Tuning a minibinder for ribosomal protein uL14

The target is uL14, a protein of the large ribosomal subunit, from Alphaproteobacteria. All structures and binding effects here are computed, not measured, and may be mistaken.

Target sequence: MIQMQTRLNVADNTGAKNVMCIKVLGGAGRRFAVPGDVIVVSVKSALPKTKGAKVKKGAVHKALVVRSAKGLKRNDGSLIAFSENAAILLKADGEPLGTRIFGPVPKELRQGYMKVVSLAPEVY

Starting design, a 94-residue minibinder: DPGHKNYVMILKRGDFNLIEVEVSSEEDRERLLSLALRTFRRYRKLGGKLDYKRIRKRLREKLKDQPDVLKDMLSILDEVEEEEEEDEDHDHHQ

This is the structural model for those sequences.
């Protein structure tokens, strides 16, 4: 489960490489996020701005969770799980900050994040 | 990050599919084995029943070109099966 202090890889081309969850959005007392949830992160590592990064180390951003190591239970009783926790950074309007998505995303993101699904190389 | 493998495991009806099977580094190996152990255990915890014979068949098919990885994955499945047998004994004696 993704929660406060969870580290996530960044699965977009913003230049951020690793982030840490500092807040789980979606209501008071909410502690855990799954793929499709929005979290607030701090950037823990990033490429230098001179190499095209759109963000700095230490910056705070909203992010969409796109992979979870614990995975998702589906309505048919199946389970999909990933080898990492990953997120993509969002702009203030909720749209992706980057222009590319790296690696697989779960099909559940079709509910509300069709642009992300369309940019992802693989959907499962 | 295009520099590392992204493994995906899907468990359905006691069988599984593993997306991306190639292991190019020790880090990849640890990531794949950790994913497998965690996911088999979670599927059981969520009430799913693993088909160990069918999963062994799938592992042999998918990992035939990587016999050292296959050996480790089969050992993980043996450990999970042993845990299930212990849980059944515990429940039976309660």
């Amino acid at each position: 489960m993704i929660q406060m202090q969870t580290r996530l890889n960044v699965a977009d081309n913003t230049g951020a490489k690793n982030v840490m969850c500092i807040k789980v959005l979606g209501g008071a007392g909410r502690r855990f996020a799954v793929p499709g949830d929005v979290i607030v992160v701090s950037v823990k590592s990033a490429l230098p701005k001179t190499k095209g990064a759109k963000v700095k180390k230490g910056a705070v951003h909203k992010a969409l969770v796109v992979r979870s190591a614990k995975g998702l239970k589906r309505n048919d009783g199946s389970l999909i799980a990933f080898s990492e926790n990953a997120a993509i950074l969002l702009k203030a309007d909720g749209e992706p900050l980057g222009t590319r998505i790296f690696g697989p995303v779960p099909k559940e993101l079709r509910q509300g994040y069709m642009k992300v699904v369309s940019l992802a190389p693989e959907v499962y | 990050d295009p520099g590392h493998k992204n493994y995906v495991m899907i468990l359905k009806r006691g069988d599984f599919n593993l997306i991306e099977v190639e292991v190019s580094s020790e880090e990849d190996r640890e990531r794949l084995l950790s994913l497998a152990l965690r996911t088999f255990r979670r599927y059981r915890k969520l009430g799913g029943k693993l088909d160990y014979k069918r999963i062994r068949k799938r592992l042999r098919e998918k990992l035939k070109d990587q016999p050292d990885v296959l050996k480790d994955m089969l050992s993980i499945l043996d450990e999970v099966e042993e845990e299930e047998e212990e849980d059944e004994d515990h429940d039976h004696h309660q």

The binder lays its first strand alongside a target strand, with Y7, M9 and L11 making backbone hydrogen bonds to target S83, A81 and L79. Binder V8 and I10 rest on target I80, V8 also reaches F82 and P104, and binder K12 forms a salt bridge with target D76. The binder's first helix covers target L79 and A81 with L35, T39, R42 and Y43, while its R38 hydrogen-bonds to the backbone of target A69 and F82.

1. N6D with L46S is likely, relative to the starting design, to be highly detrimental to binding. Binder loop residue N6 originally lies against target P104, and helix residue L46 against target K73. The mutant cannot be placed reliably, so any explanation is tentative: aspartate may be repelled by nearby target E84, and serine offers less nonpolar surface than leucine.

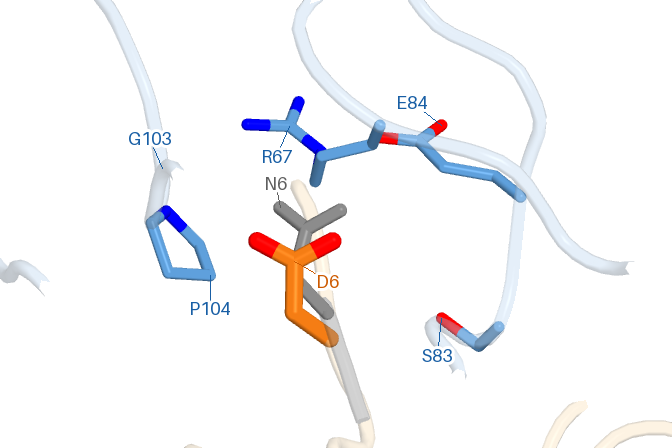
N6D near target R67, E84 and P104, with the old side chain gray, the new one orange and target residues blue. Dashes in these pictures mark polar contacts in a single prediction; the text counts only contacts that most of the models share.

2. The binder is changed by N6Q and L11I, with no net effect predicted on binding. The longer glutamine keeps touching target P104 and adds hydrogen bonds to S83 and E84, while I11 preserves the strand pairing. However, binder H4 loses its bond to target E84 and other contacts slip, so gains and losses may cancel.

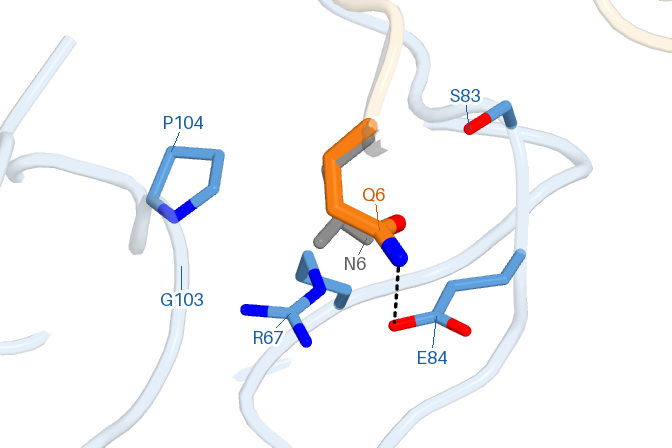
N6Q beside target S83, E84 and P104.

3. V8R and I10T in the binder: likely a much poorer binder than the starting design. R8 touches target F82 and Y124 but gives up I80 and P104, and T10 only grazes I80. Both strand positions lose their hold on that isoleucine, suggesting that this greasy patch is poorly served by charged or polar groups.

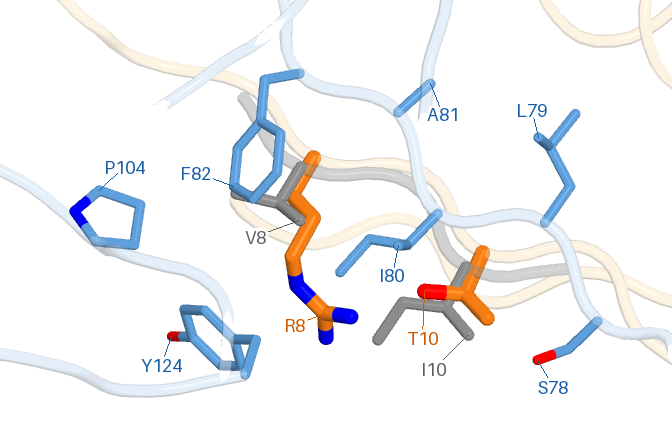
V8R and I10T with target I80, F82, P104 and Y124.

4. V8F with R38N is expected to be very damaging to binding. No dependable bound arrangement emerges. Phenylalanine may be too large for valine's place among target I80, F82 and P104, and asparagine may be too short to reach the target backbone as arginine does.

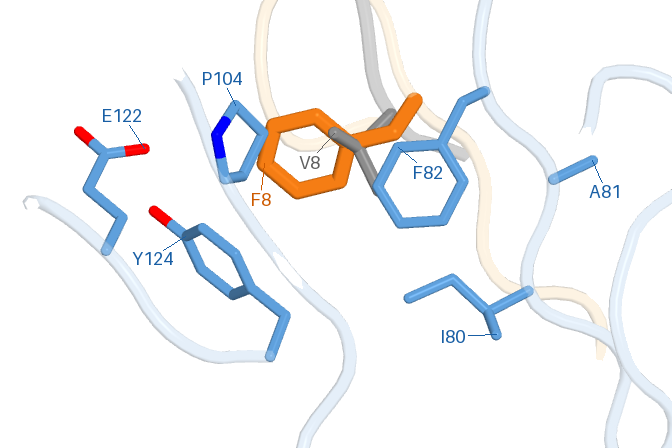
V8F among target I80, F82 and P104.

5. The substitutions are L11S and T39F, and severe impairment of binding is predicted. S11 still pairs with target L79 and even adds a hydrogen bond to its backbone, but binder K12 next door loses its salt bridge. On the helix, F39 touches target L79 but no longer A81. A weaker strand former and a bulky ring could each disturb the fit.

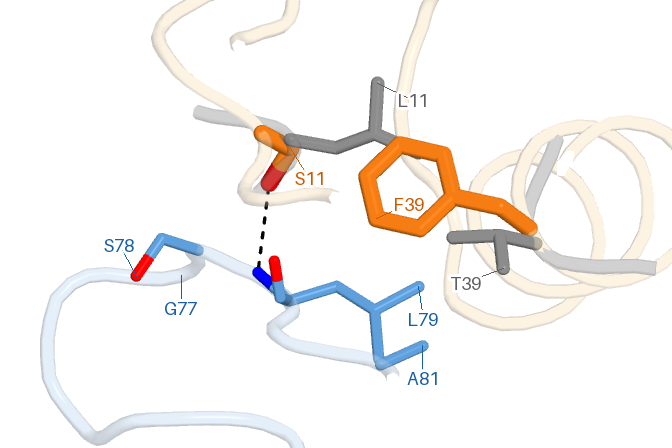
T39F and L11S around target S78, L79 and A81.

6. H4L and Y7L: likely a far weaker binder than the starting design. Leucine at loop position 4 cannot make histidine's hydrogen bond to target E84, whereas L7 keeps tyrosine's contacts with target S83. Binder E20 also ends up near target E122, a like charge. These changes may contribute, but do not clearly explain so large a drop.

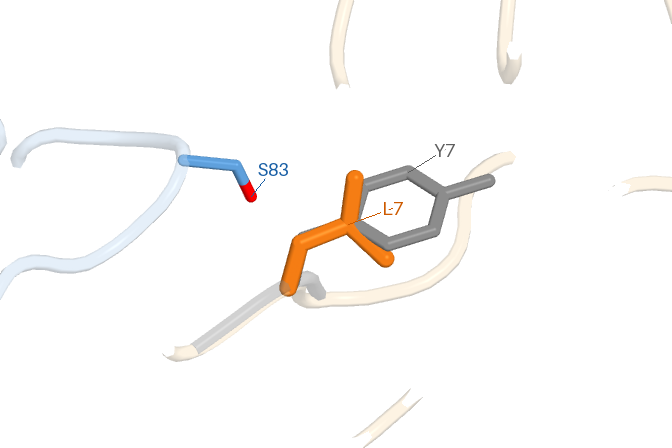
Y7L next to target S83.

7. R38A with L46Y is likely to be detrimental to binding. Alanine loses all of arginine's contacts with target A69 and F82. At position 46, tyrosine stays against target K73 and reaches L79, but the backbone hydrogen bond to K73 goes. The added packing apparently does not make up for the lost bonds.

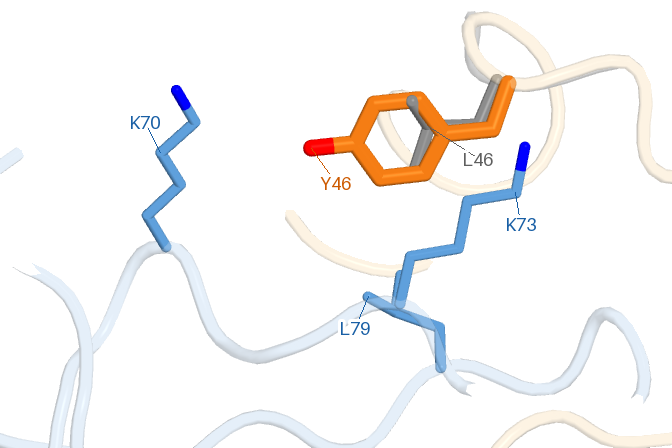
L46Y near target K70, K73 and L79.

8. The helix takes L35V and R42L, and binding is predicted to suffer greatly. L35 originally covers target A81, F82 and S83, while R42 lies on K70 and L79 and bonds to the K70 backbone. The mutant's position on the target is uncertain. Valine is shorter and less suited to a helix, and leucine lacks a polar tip, so either could be responsible.

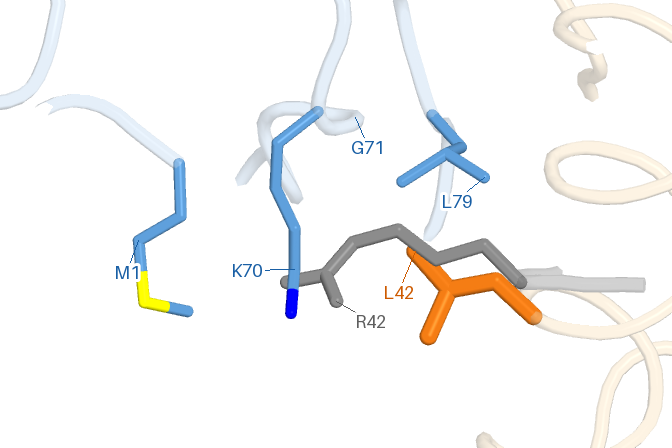
R42L near target K70 and L79.

9. L35F and T39V in the binder: likely much poorer than the starting design. F35 touches the same target residues as leucine, but V39 keeps only A81, losing L79, and binder R38 loses its bond to the target F82 backbone. One reading is that the larger ring nudges the helix out of place.

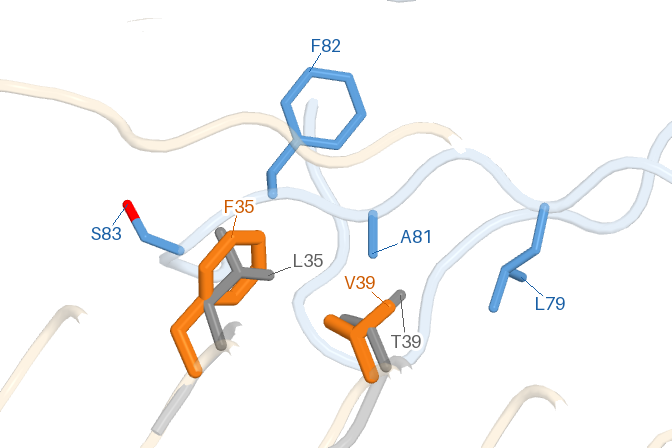
L35F and T39V facing target L79, A81, F82 and S83.

10. H4R with L11Q is expected to be unfavorable for binding. R4 turns the hydrogen bond with target E84 into a salt bridge, and Q11 keeps the strand pairing, though binder L35 leaves target S83. The contacts explain little; a polar side chain at 11 may support the binder's own fold less well.

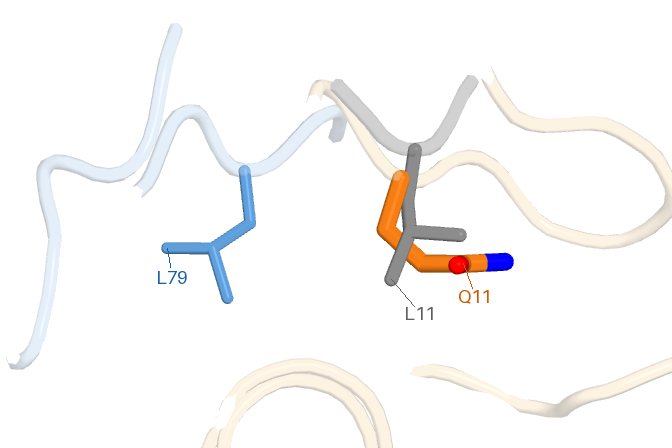
L11Q opposite target L79.

11. The binder is changed by L11I and I19K, and the predicted result is enhanced binding. I11 pairs with target L79 as before, loop residue K19 lies on target Y124 as isoleucine did, and binder L46 loses its backbone bond to target K73. No new contact accounts for the gain. Isoleucine favors strands, and lysine can offer an aromatic ring both a carbon chain and a positive charge, but neither substitution is tested alone. Both carry forward into the best design so far.

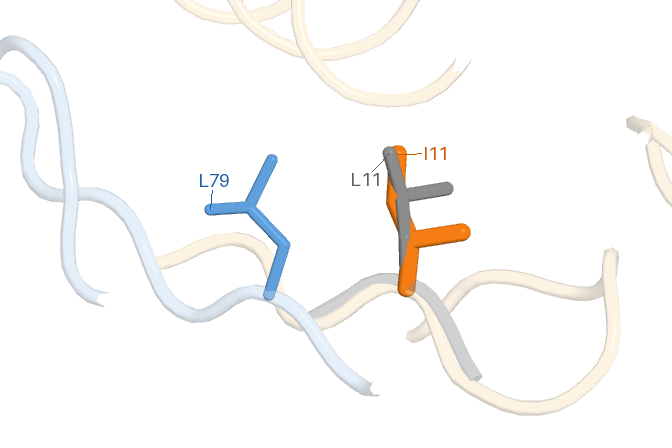
L11I opposite target L79.

12. E20N and R42Q: likely on par with the best design so far. Binder loop position 20 makes no lasting target contact either way. In the current design, R42 sits close to the like charge of target K70. Glutamine removes that repulsion but also the packing on K70, keeping only L79, which may be an even trade.

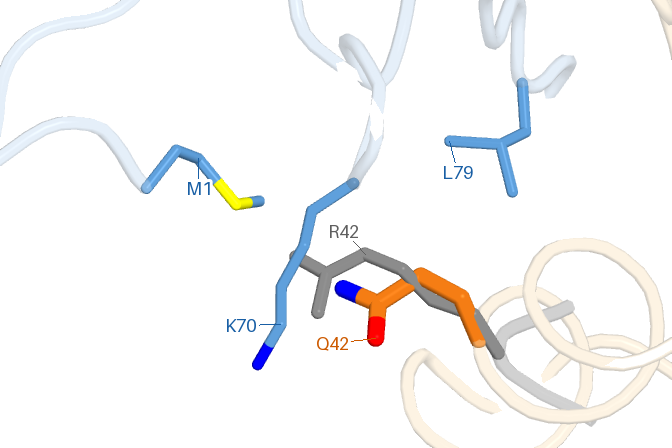
R42Q near target K70 and L79.

13. I10L with L35H is likely to be strongly detrimental relative to the best design so far. L10 still touches target I80. H35 keeps leucine's contacts and bonds to the target F82 backbone, but binder R38 loses its hold on both A69 and F82. Histidine may be competing with arginine for that backbone.

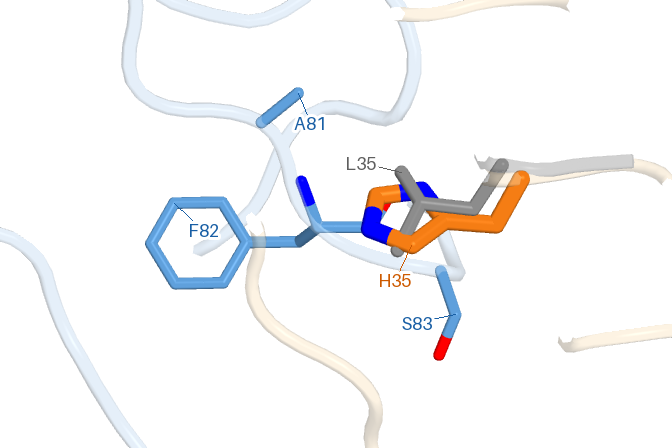
L35H against target A81, F82 and S83.

14. The binder receives K62L and E82A, and improved binding is predicted. These positions, in its second and third helices, have no stable contact with the target before or after. Binder D1 now touches target F102, but the benefit is probably indirect, perhaps from steadier helices, since leucine and alanine both suit that structure. This mutant becomes the best design so far.

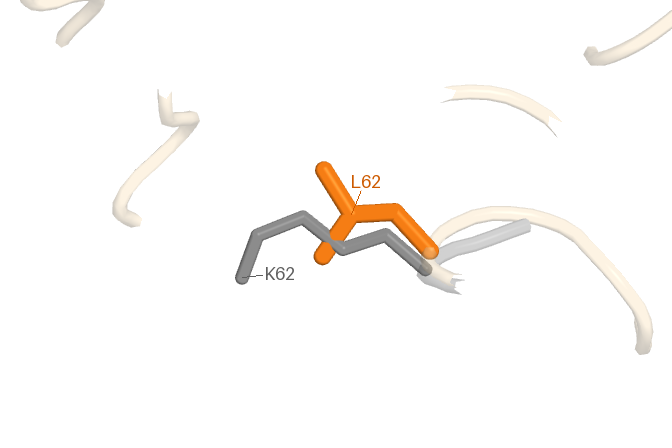
K62L, with no target residue close enough to be drawn.

15. Y7P and R42Q: likely a poorer binder than the best design so far. Proline has no backbone NH to donate, and position 7 loses part of its hydrogen bonding to target S83. Q42 again keeps only target L79, while binder L35 and T39 slip off target S83 and L79. Since R42Q is tolerated in mutant 12, proline is the likelier cause.

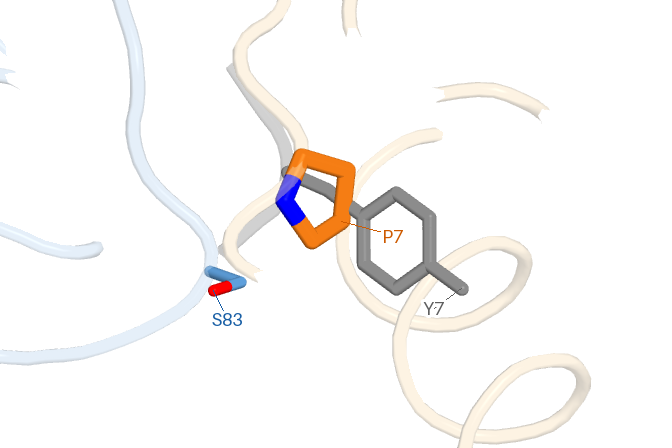
Y7P next to target S83.

16. R42Q with E85A is expected to be neutral for binding. Here glutamine packs on both target K70 and L79 without the charge repulsion, while binder position 85 stays off the interface and D1 leaves target F102. Position 42 appears not to need its charge.

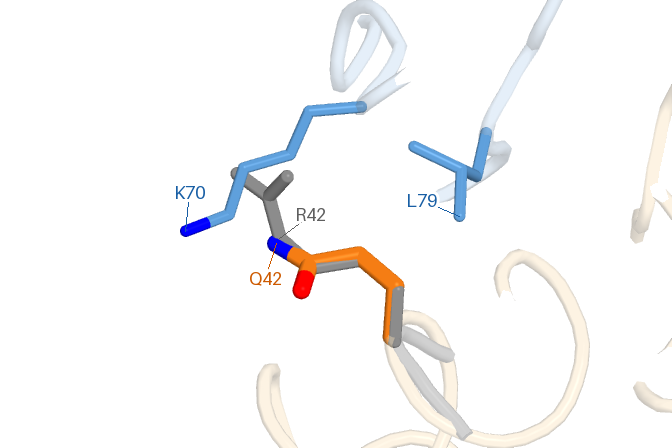
R42Q against target K70 and L79.

17. The binder is changed by I10F and R38S, and impaired binding is predicted. F10 keeps target I80 and extends to Y124, but S38 merely brushes A69 and makes none of arginine's backbone bonds. As in mutant 7, extra aromatic contact does not seem to compensate for shortening residue 38.

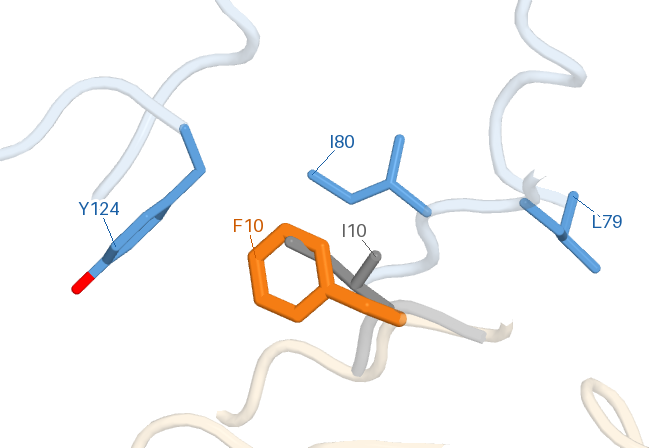
I10F near target L79, I80 and Y124.

18. S25T and D89G: likely equal to the best design so far. Neither binder position, one in a loop and one in the third helix, engages the target. Binder D1 again leaves target F102, suggesting that this contact matters little.

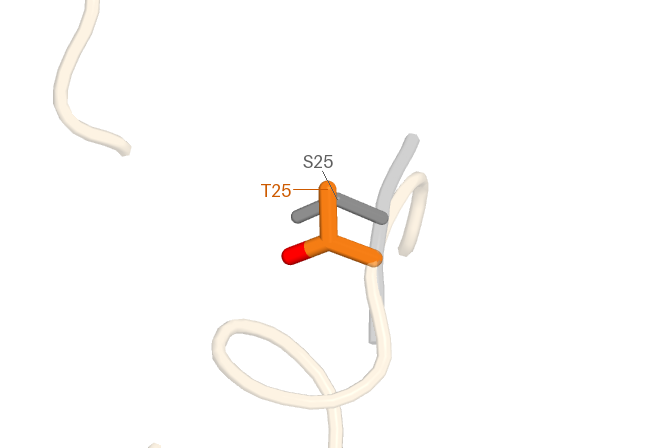
S25T, with no target residue near enough to be shown.

The best design overall is mutant 14, carrying L11I, I19K, K62L and E82A. Its interface is modelled with confidence, and it is predicted to bind better than the starting design.

Final sequence: DPGHKNYVMIIKRGDFNLKEVEVSSEEDRERLLSLALRTFRRYRKLGGKLDYKRIRKRLRELLKDQPDVLKDMLSILDEVEAEEEEDEDHDHHQ

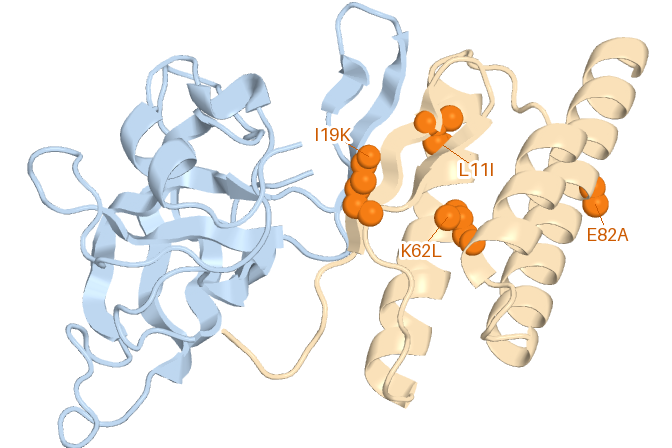
The final complex, with the target pale blue, the binder pale orange and the side chains that differ from the start as orange spheres.

Because the substitutions come in pairs, preferences at single positions remain inferences. The predictions favor a binder strand paired with target L79, A81 and S83, with tyrosine at 7, compact hydrophobic residues at 8 and 10 over target I80, and isoleucine or leucine at 11. Around it, they retain H4 facing target E84, K12 facing target D76 and K19 on target Y124.

On the helix, they favor leucine at 35, threonine at 39 and a long arginine at 38 that reaches the backbone of target A69 and F82. Position 42 accepts arginine or glutamine, and Y43 and L46 cover target L79 and K73. The predictions argue against proline in the strand, polar residues at 8, 10 or 11, rings at 8, 35 or 39, and shortening R38. With this core intact, they leave room for gains away from the interface.